# A nanobody against Nitrospiraceae arsenate reductase

Target, arsenate reductase (glutaredoxin) from Nitrospiraceae: MADIVIYHKPTCSTCRQVIKLVEESGQSFIAINYYEKTFSKSTLKGLLKKAGLKSSDIIRKKEEIYKRLNLQDSQFTDDELLDILLKHPDLIQRPLVQKGEQAILARPPESVTKIL

Starting nanobody, numbered sequentially along its chain: QVQLVETGGGLVQPGGSLRLSCTASGFTSSIDYLTWYRQAPGKQRELVAVIIIDLGLTNYTDSVRGRFTISRDNTKNMVYLQMNSLKPEDTAVYYCNVDESESWGQGTQVTVSS

A model of the two together, with the target as the first chain:
Amino acid sequence: MADIVIYHKPTCSTCRQVIKLVEESGQSFIAINYYEKTFSKSTLKGLLKKAGLKSSDIIRKKEEIYKRLNLQDSQFTDDELLDILLKHPDLIQRPLVQKGEQAILARPPESVTKIL
Amino acid sequence: QVQLVETGGGLVQPGGSLRLSCTASGFTSSIDYLTWYRQAPGKQRELVAVIIIDLGLTNYTDSVRGRFTISRDNTKNMVYLQMNSLKPEDTAVYYCNVDESESWGQGTQVTVSS
């Protein structure tokens, strides 16, 4: 079982930088493309809890779907926002990195070293 | 081809109500979300309300929140915009669209004037 799980998008430059940092640490890891192996609600909710983040903290606000759903003016609950993120993976900020009971949104990429 | 038909507009006094209807047809796949837009003369088209079909979640621009309600009738494949407490600033041509299709209807004129 790998020590570290990296949830990423392969075309994301920040994700590649984070993978490189984890690789250089020598620790075992797996990288999961969450566009192919989509998040379950329990998995994403668990990551956010371990990272001390709300759903609103991981929304990619530059995406067209953010504007089209008018998320800037929404009064959705955190749970409703989570459902929206699960339906629209483009909205999910990456990479999300888990090591045991710790997790982090690794932006900037160097921040991943805090849980290595 | 995606076809969008808006109806229900008209002339109304401030404080009045109107219900707009959107009929959408010509889809080859399921609809993700439906949005009402409006455009006043000389202004850019702006979002008014959205419904996320599968989740049943609705959202609104702040200027209409509490006054407008977007809803869906699955049995008739229709989406509505109930507009209450209308104000002169709500005067515009209202359009619906689905999943950001490139097709637009002719819209329906709403005029709020004393």

All structures and effects on binding described here are computed predictions, untested by experiment.

## CDR2 and nearby CDR1 positions

Once I53F was in the sequence, predicted affinity was lower than for the incumbent, the best design so far. Binder Ile53, in CDR2, had no stable contact with the target, yet the variant could not be placed with confidence. The contacts do not explain this loss.

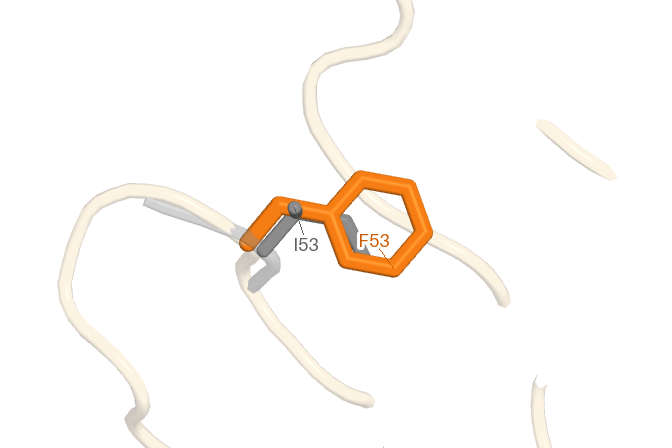
I53F, with no target residue near enough to draw; close-ups show old side chains in gray, new ones in orange and target residues in blue. Dashes in these pictures mark polar contacts in a single prediction; only those that persist from model to model count as bonds in the text.

The L55F variant was a predicted step back from the incumbent. Leu55 in CDR2 had rested against target Asp83, Ile84 and Lys87, and phenylalanine gave no dependable complex. Both side chains are hydrophobic, so shape may matter here: a flat ring cannot necessarily fill the space of a branched leucine.

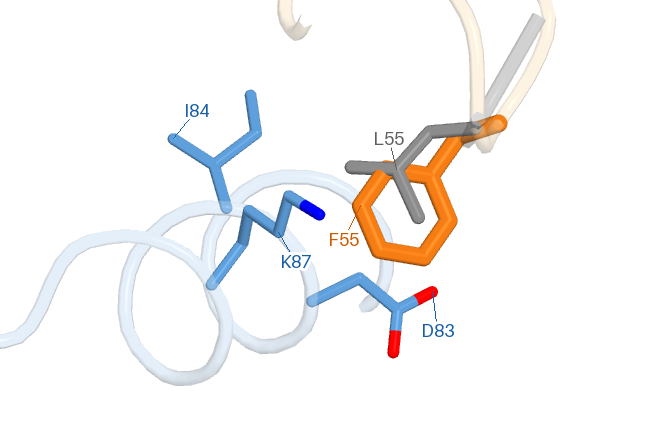
L55F beside target Asp83, Ile84 and Lys87.

Relative to the incumbent, T35S, V50L and I52V together seemed to disfavor binding in the model. Thr35 in CDR1 had grazed target Arg68. In CDR2, Val50 had touched target Leu69, and Ile52 had lain against Leu69, Ile84 and Lys87. The variant's placement was uncertain, and the loss could not be assigned to one replacement.

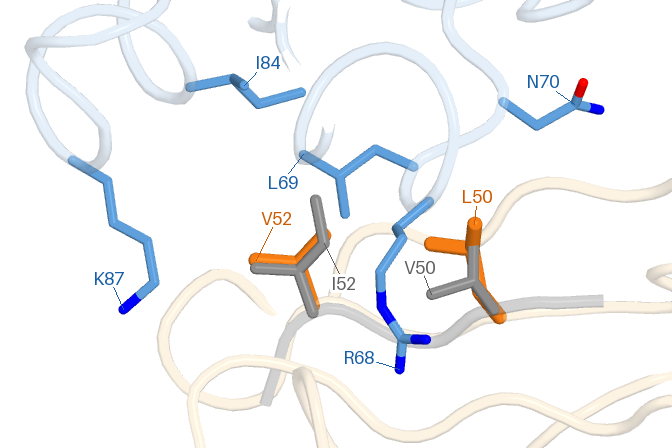
I52V and V50L with target Arg68, Leu69, Asn70, Ile84 and Lys87.

For the variant carrying T35D, L55T and N59I, computed affinity was lower. Asn59 in CDR2 had hydrogen-bonded to the backbone of target Leu69 and Asn70 while leaning on Ser74 and Phe76. Isoleucine's side chain cannot form such bonds, though the charge added at 35 or the shorter side chain at 55 could also explain why no reliable pose emerged.

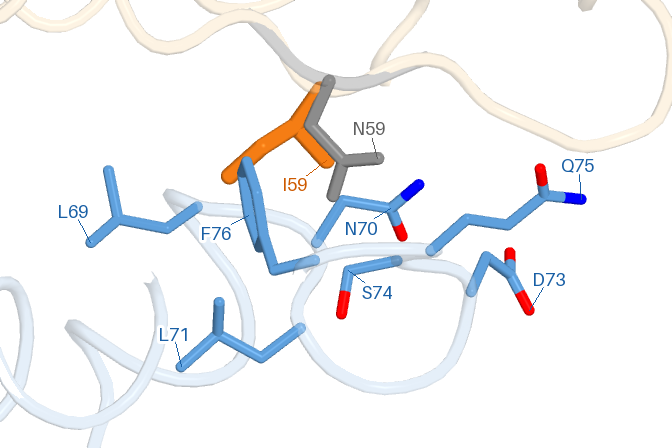
N59I, laid onto the earlier design's pose, with target Leu69 through Leu71 and Asp73 through Phe76.

Incorporating T35S alone reduced predicted affinity. Serine keeps the hydroxyl of binder Thr35 and lacks only its methyl group, but the model no longer settled on a complex. The original faint contact with target Arg68 offers little explanation.

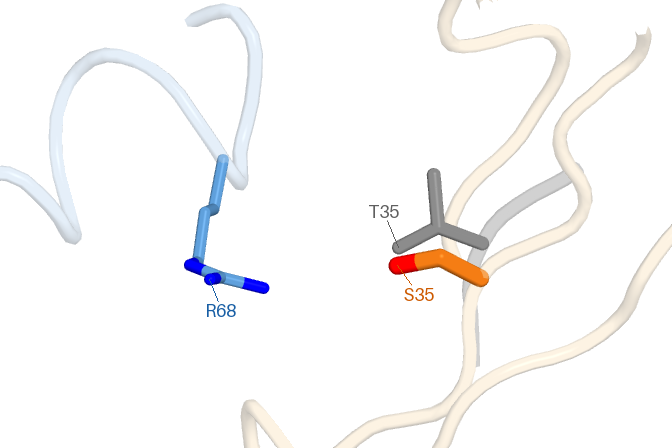
T35S beside target Arg68.

The I52V variant was expected to bind less well than the incumbent. Binder Ile52 had spanned target Leu69, Ile84 and Lys87, and with valine the pose became uncertain. Losing a single carbon may have loosened the fit against this largely hydrophobic patch.

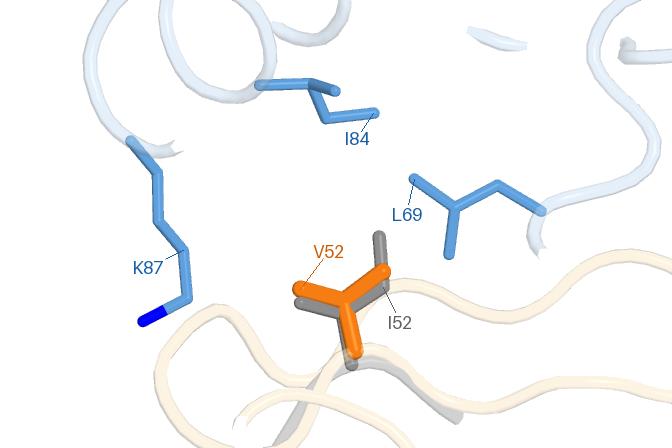
I52V with target Leu69, Ile84 and Lys87.

With T35I, L55F and L57I in place, predicted affinity fell, and no convincing complex formed. Leu57 in CDR2 had covered target Phe76, Glu80 and Ile84. Isoleucine branches nearer the backbone and might fit differently, but L55F had already lost on its own, so this variant said little about positions 35 and 57.

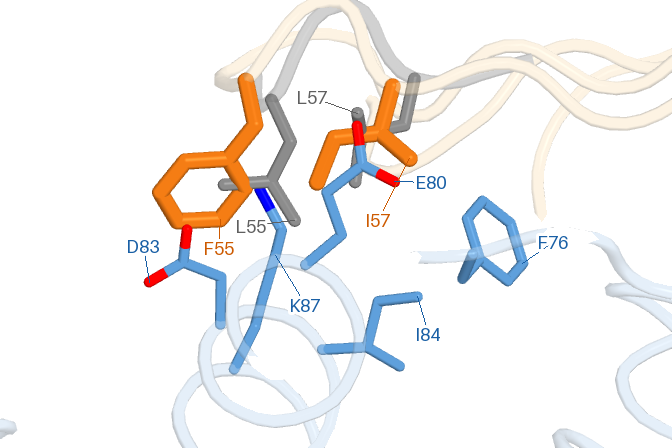
L57I and L55F with target Phe76, Glu80, Asp83, Ile84 and Lys87.

Pairing L55V with T58N was a computed regression from the incumbent. Thr58 in CDR2 had only brushed target Phe76, whereas Leu55 had sat firmly on the helix bearing Ile84. Valine's shorter reach is a plausible cause, although it was not tested alone and the new pose was unreliable.

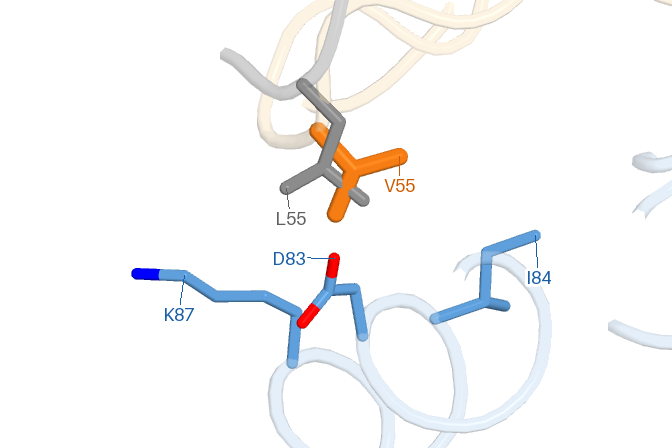
L55V with target Asp83, Ile84 and Lys87.

Together, Y33R, T35V and L57I were predicted to disfavor the complex. Tyr33 in CDR1 had lain against target Ile65, Arg68 and Leu69. An arginine there would bring positive charge close to Arg68, a possible source of repulsion, but the variant had no trustworthy pose in which to separate this from the other changes.

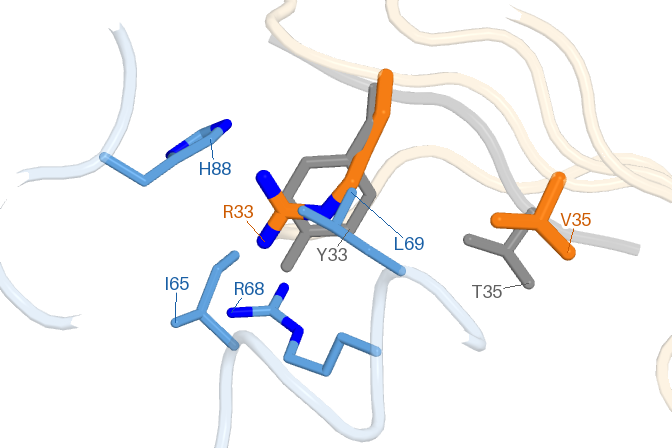
Y33R and T35V with target Ile65, Arg68, Leu69 and His88.

## Around target Phe76, Lys87 and His88

For the variant with D32Q and T58K, computed affinity was higher than the incumbent's. Asp32 in CDR1 had formed a salt bridge with target Lys87, while Gln32 only skimmed Lys87 and His88. Binder Lys58, like the threonine before it, made marginal contact with target Phe76. These contacts do not explain the gain, but they suggest the salt bridge was dispensable, as exposed ones often are. This variant became the incumbent, and both replacements were carried forward.

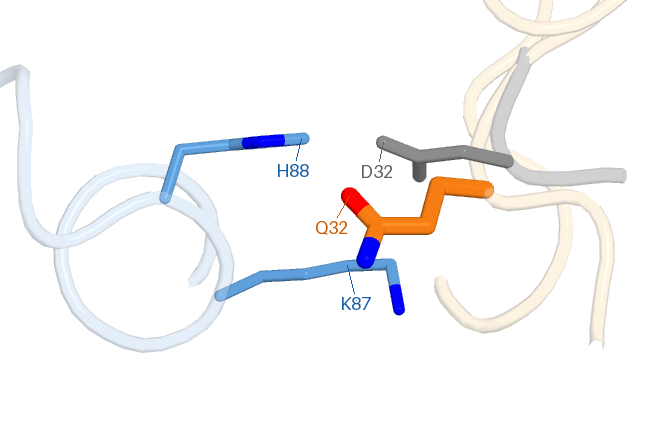
D32Q with target Lys87 and His88.

Incorporating L57Q sharply reduced predicted affinity. Binder Leu57's packing against target Phe76, Glu80 and Ile84 gave way to an uncertain placement. Glutamine is similar in size but ends in a polar amide, which would probably be costly to bury against phenylalanine and isoleucine.

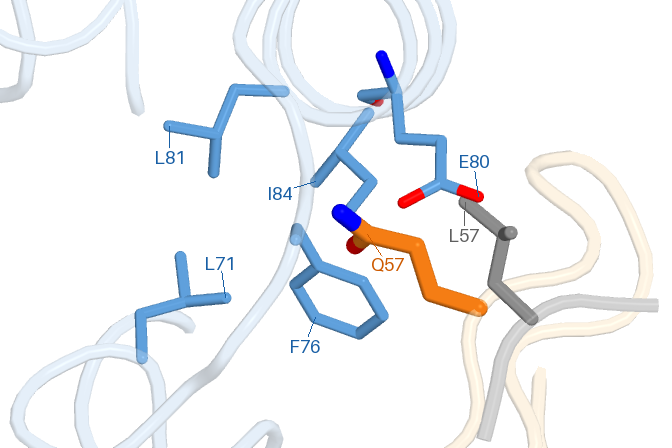
L57Q, laid onto the earlier design's pose, with target Leu71, Phe76, Glu80, Leu81 and Ile84.

The variant combining L55S and N59T was expected to bind far less well, and it adopted a different pose. Binder Ser55 hydrogen-bonded to target Asp57 through both side chain and backbone, in place of leucine's packing near target Ile84. Binder Thr59 held no lasting contact, so the asparagine's bonds to the target backbone were gone. New hydrogen bonds evidently need not compensate for an abandoned arrangement.

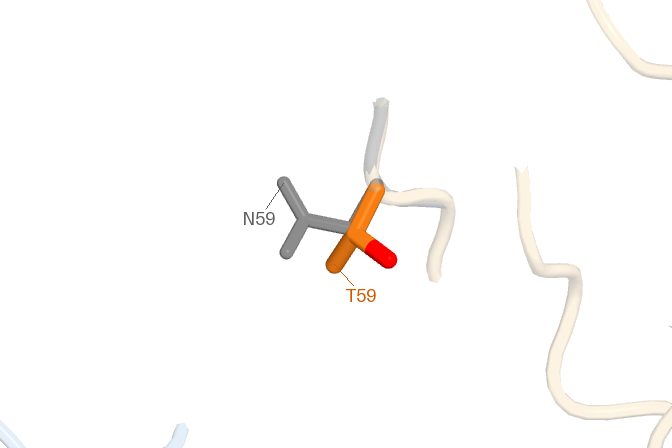
N59T, with the old binder laid onto the new pose and no target residue near enough to draw.

Once L57K and N59R were introduced, predicted affinity was much lower, with no well-defined complex. Long, charged side chains had replaced both the leucine covering target Phe76 and Ile84 and the compact asparagine bonded to the target loop. Either mismatch could have been enough.

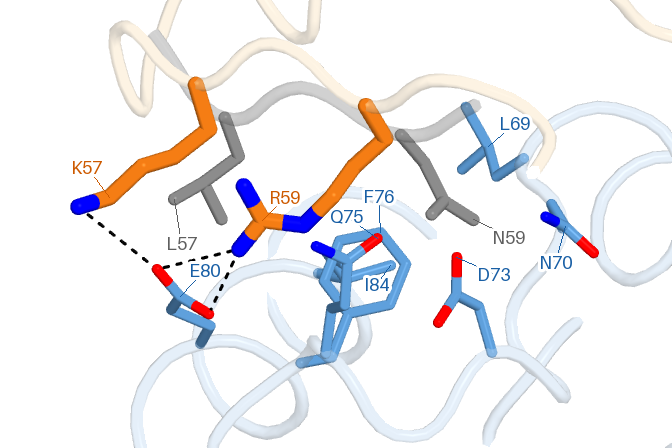
N59R and L57K with target Leu69, Asn70, Asp73, Gln75, Phe76, Glu80 and Ile84.

The Q32F variant was a predicted improvement on the incumbent. Where binder Gln32 had made only glancing contacts, Phe32 packed against target His88, whose ring probably suits an aromatic partner. Elsewhere, the backbone of Asp99 in CDR3 gained a hydrogen bond to target Arg68. Phe32 was kept in the new incumbent.

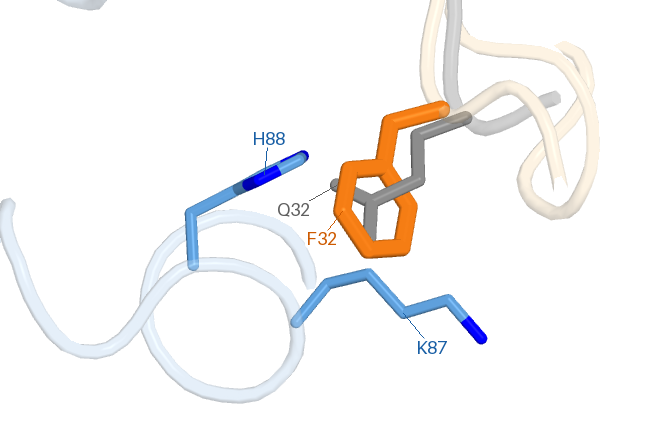
Q32F with target Lys87 and His88.

## Around target Arg68 and Leu69

Relative to the incumbent, Y33E, D54Q and D99K together favored binding in the model. Binder Glu33 preserved the tyrosine's packing on target Ile65, Arg68 and Leu69 and added a salt bridge to Arg68. In CDR2, Gln54 gave up the aspartate's salt bridge and packing with target Lys87, retaining only a light touch. In CDR3, Lys99 lay against Arg68 in place of the earlier backbone hydrogen bond.

Neighboring contacts changed too. Binder Thr35 now hydrogen-bonded to the backbone of target Arg68, framework Tyr37 and the backbone of CDR3 Asn97 also bonded to that arginine, and binder Glu100 stopped packing on it. This richer polar network may explain the gain, though no replacement could be credited alone. All three passed into the new incumbent.

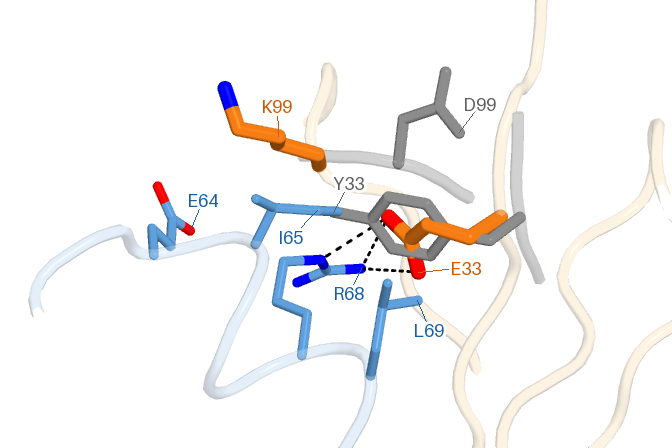
Y33E and D99K with target Glu64, Ile65, Arg68 and Leu69.

For the N59L variant, computed affinity was far below the incumbent's, and the pose was unresolved. Leucine resembles asparagine in shape, but its side chain cannot hydrogen-bond to the backbone of target Leu69 and Asn70. This isolated change points to the amide as the important feature, consistent with the losses in variants carrying isoleucine, threonine or arginine there.

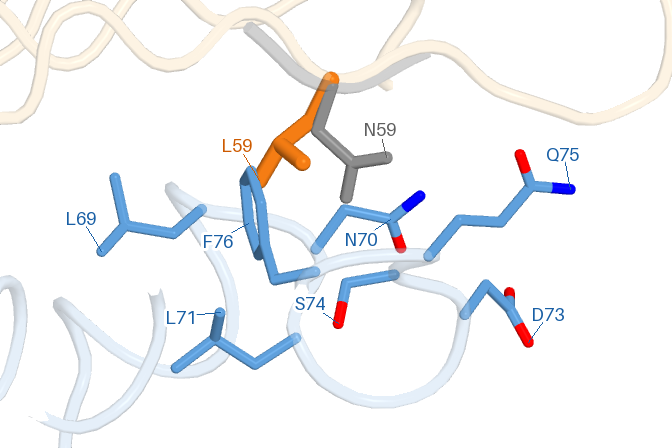
N59L, laid onto the earlier design's pose, with target Leu69 through Leu71 and Asp73 through Phe76.

Incorporating V50Q, N59F and K99D greatly reduced predicted affinity and left no credible pose. The variant replaced the valine on target Leu69 with a polar side chain, removed the binder's amide at 59, and swapped the lysine on target Arg68 back to aspartate. Given the N59L result, losing the amide may have sufficed.

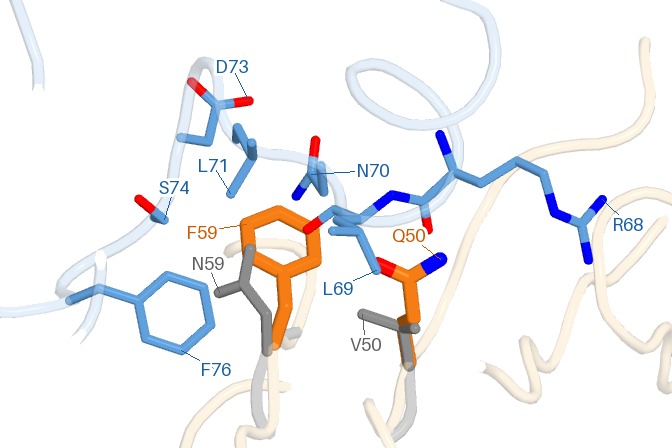
N59F and V50Q, laid onto the earlier design's pose, with target Arg68 through Leu71, Asp73, Ser74 and Phe76.

The variant with F32W and I52R was expected to bind much more weakly. Binder Phe32 had rested on target His88, and Ile52 on target Leu69 and Ile84, but the variant could not be positioned reliably. A charged arginine on that hydrophobic patch is the likelier cause, although tryptophan's extra bulk was not tested separately.

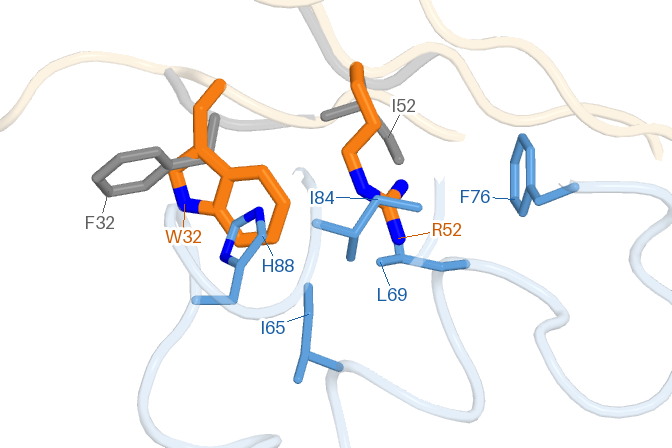
I52R and F32W, laid onto the earlier design's pose, with target Ile65, Leu69, Phe76, Ile84 and His88.

## The whole interface

The best design carried D32F, Y33E, D54Q, T58K and D99K. It was predicted to bind far better than the starting nanobody, with moderate confidence in the modeled interface.

Its sequence: QVQLVETGGGLVQPGGSLRLSCTASGFTSSIFELTWYRQAPGKQRELVAVIIIQLGLKNYTDSVRGRFTISRDNTKNMVYLQMNSLKPEDTAVYYCNVKESESWGQGTQVTVSS

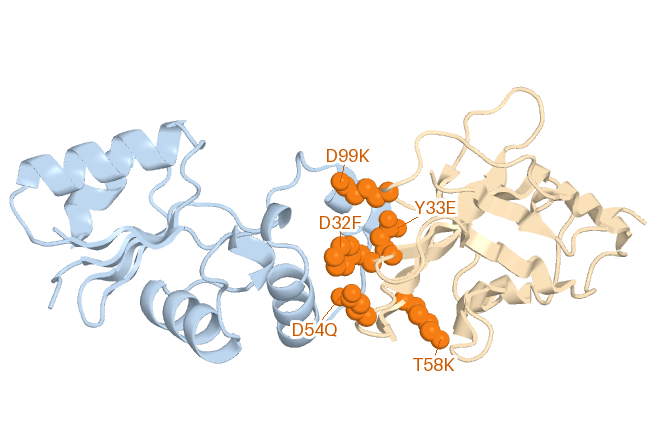
The final complex, with the target in pale blue, the binder in pale orange and side chains that differ from the start as orange spheres.

The predictions favored a closely fitted aliphatic surface in CDR2: Val50 and Ile52 on target Leu69, with Ile52, Leu55 and Leu57 around target Ile84 and Leu57 reaching Phe76. Beside it, they favored asparagine at binder position 59, bonded to the backbone of target Leu69 and Asn70. The binder's framework supported this region, with Leu47 on target Arg68 and Asn70, Tyr60 bonded to Asn70, and Arg65 bonded to the backbone of Asp73.

Target Arg68 was best served by a polar surround of binder Glu33, Thr35, Tyr37 and Asn97, with Lys99 packed alongside. Target His88 favored phenylalanine at binder position 32, while salt bridges to target Lys87 appeared expendable.

The predictions argued against polar or charged side chains on the hydrophobic patch, and against removing the amide at 59. Even the modest replacements T35S, I52V and L55F were disfavored, as was I53F, at a position with no stable target contact.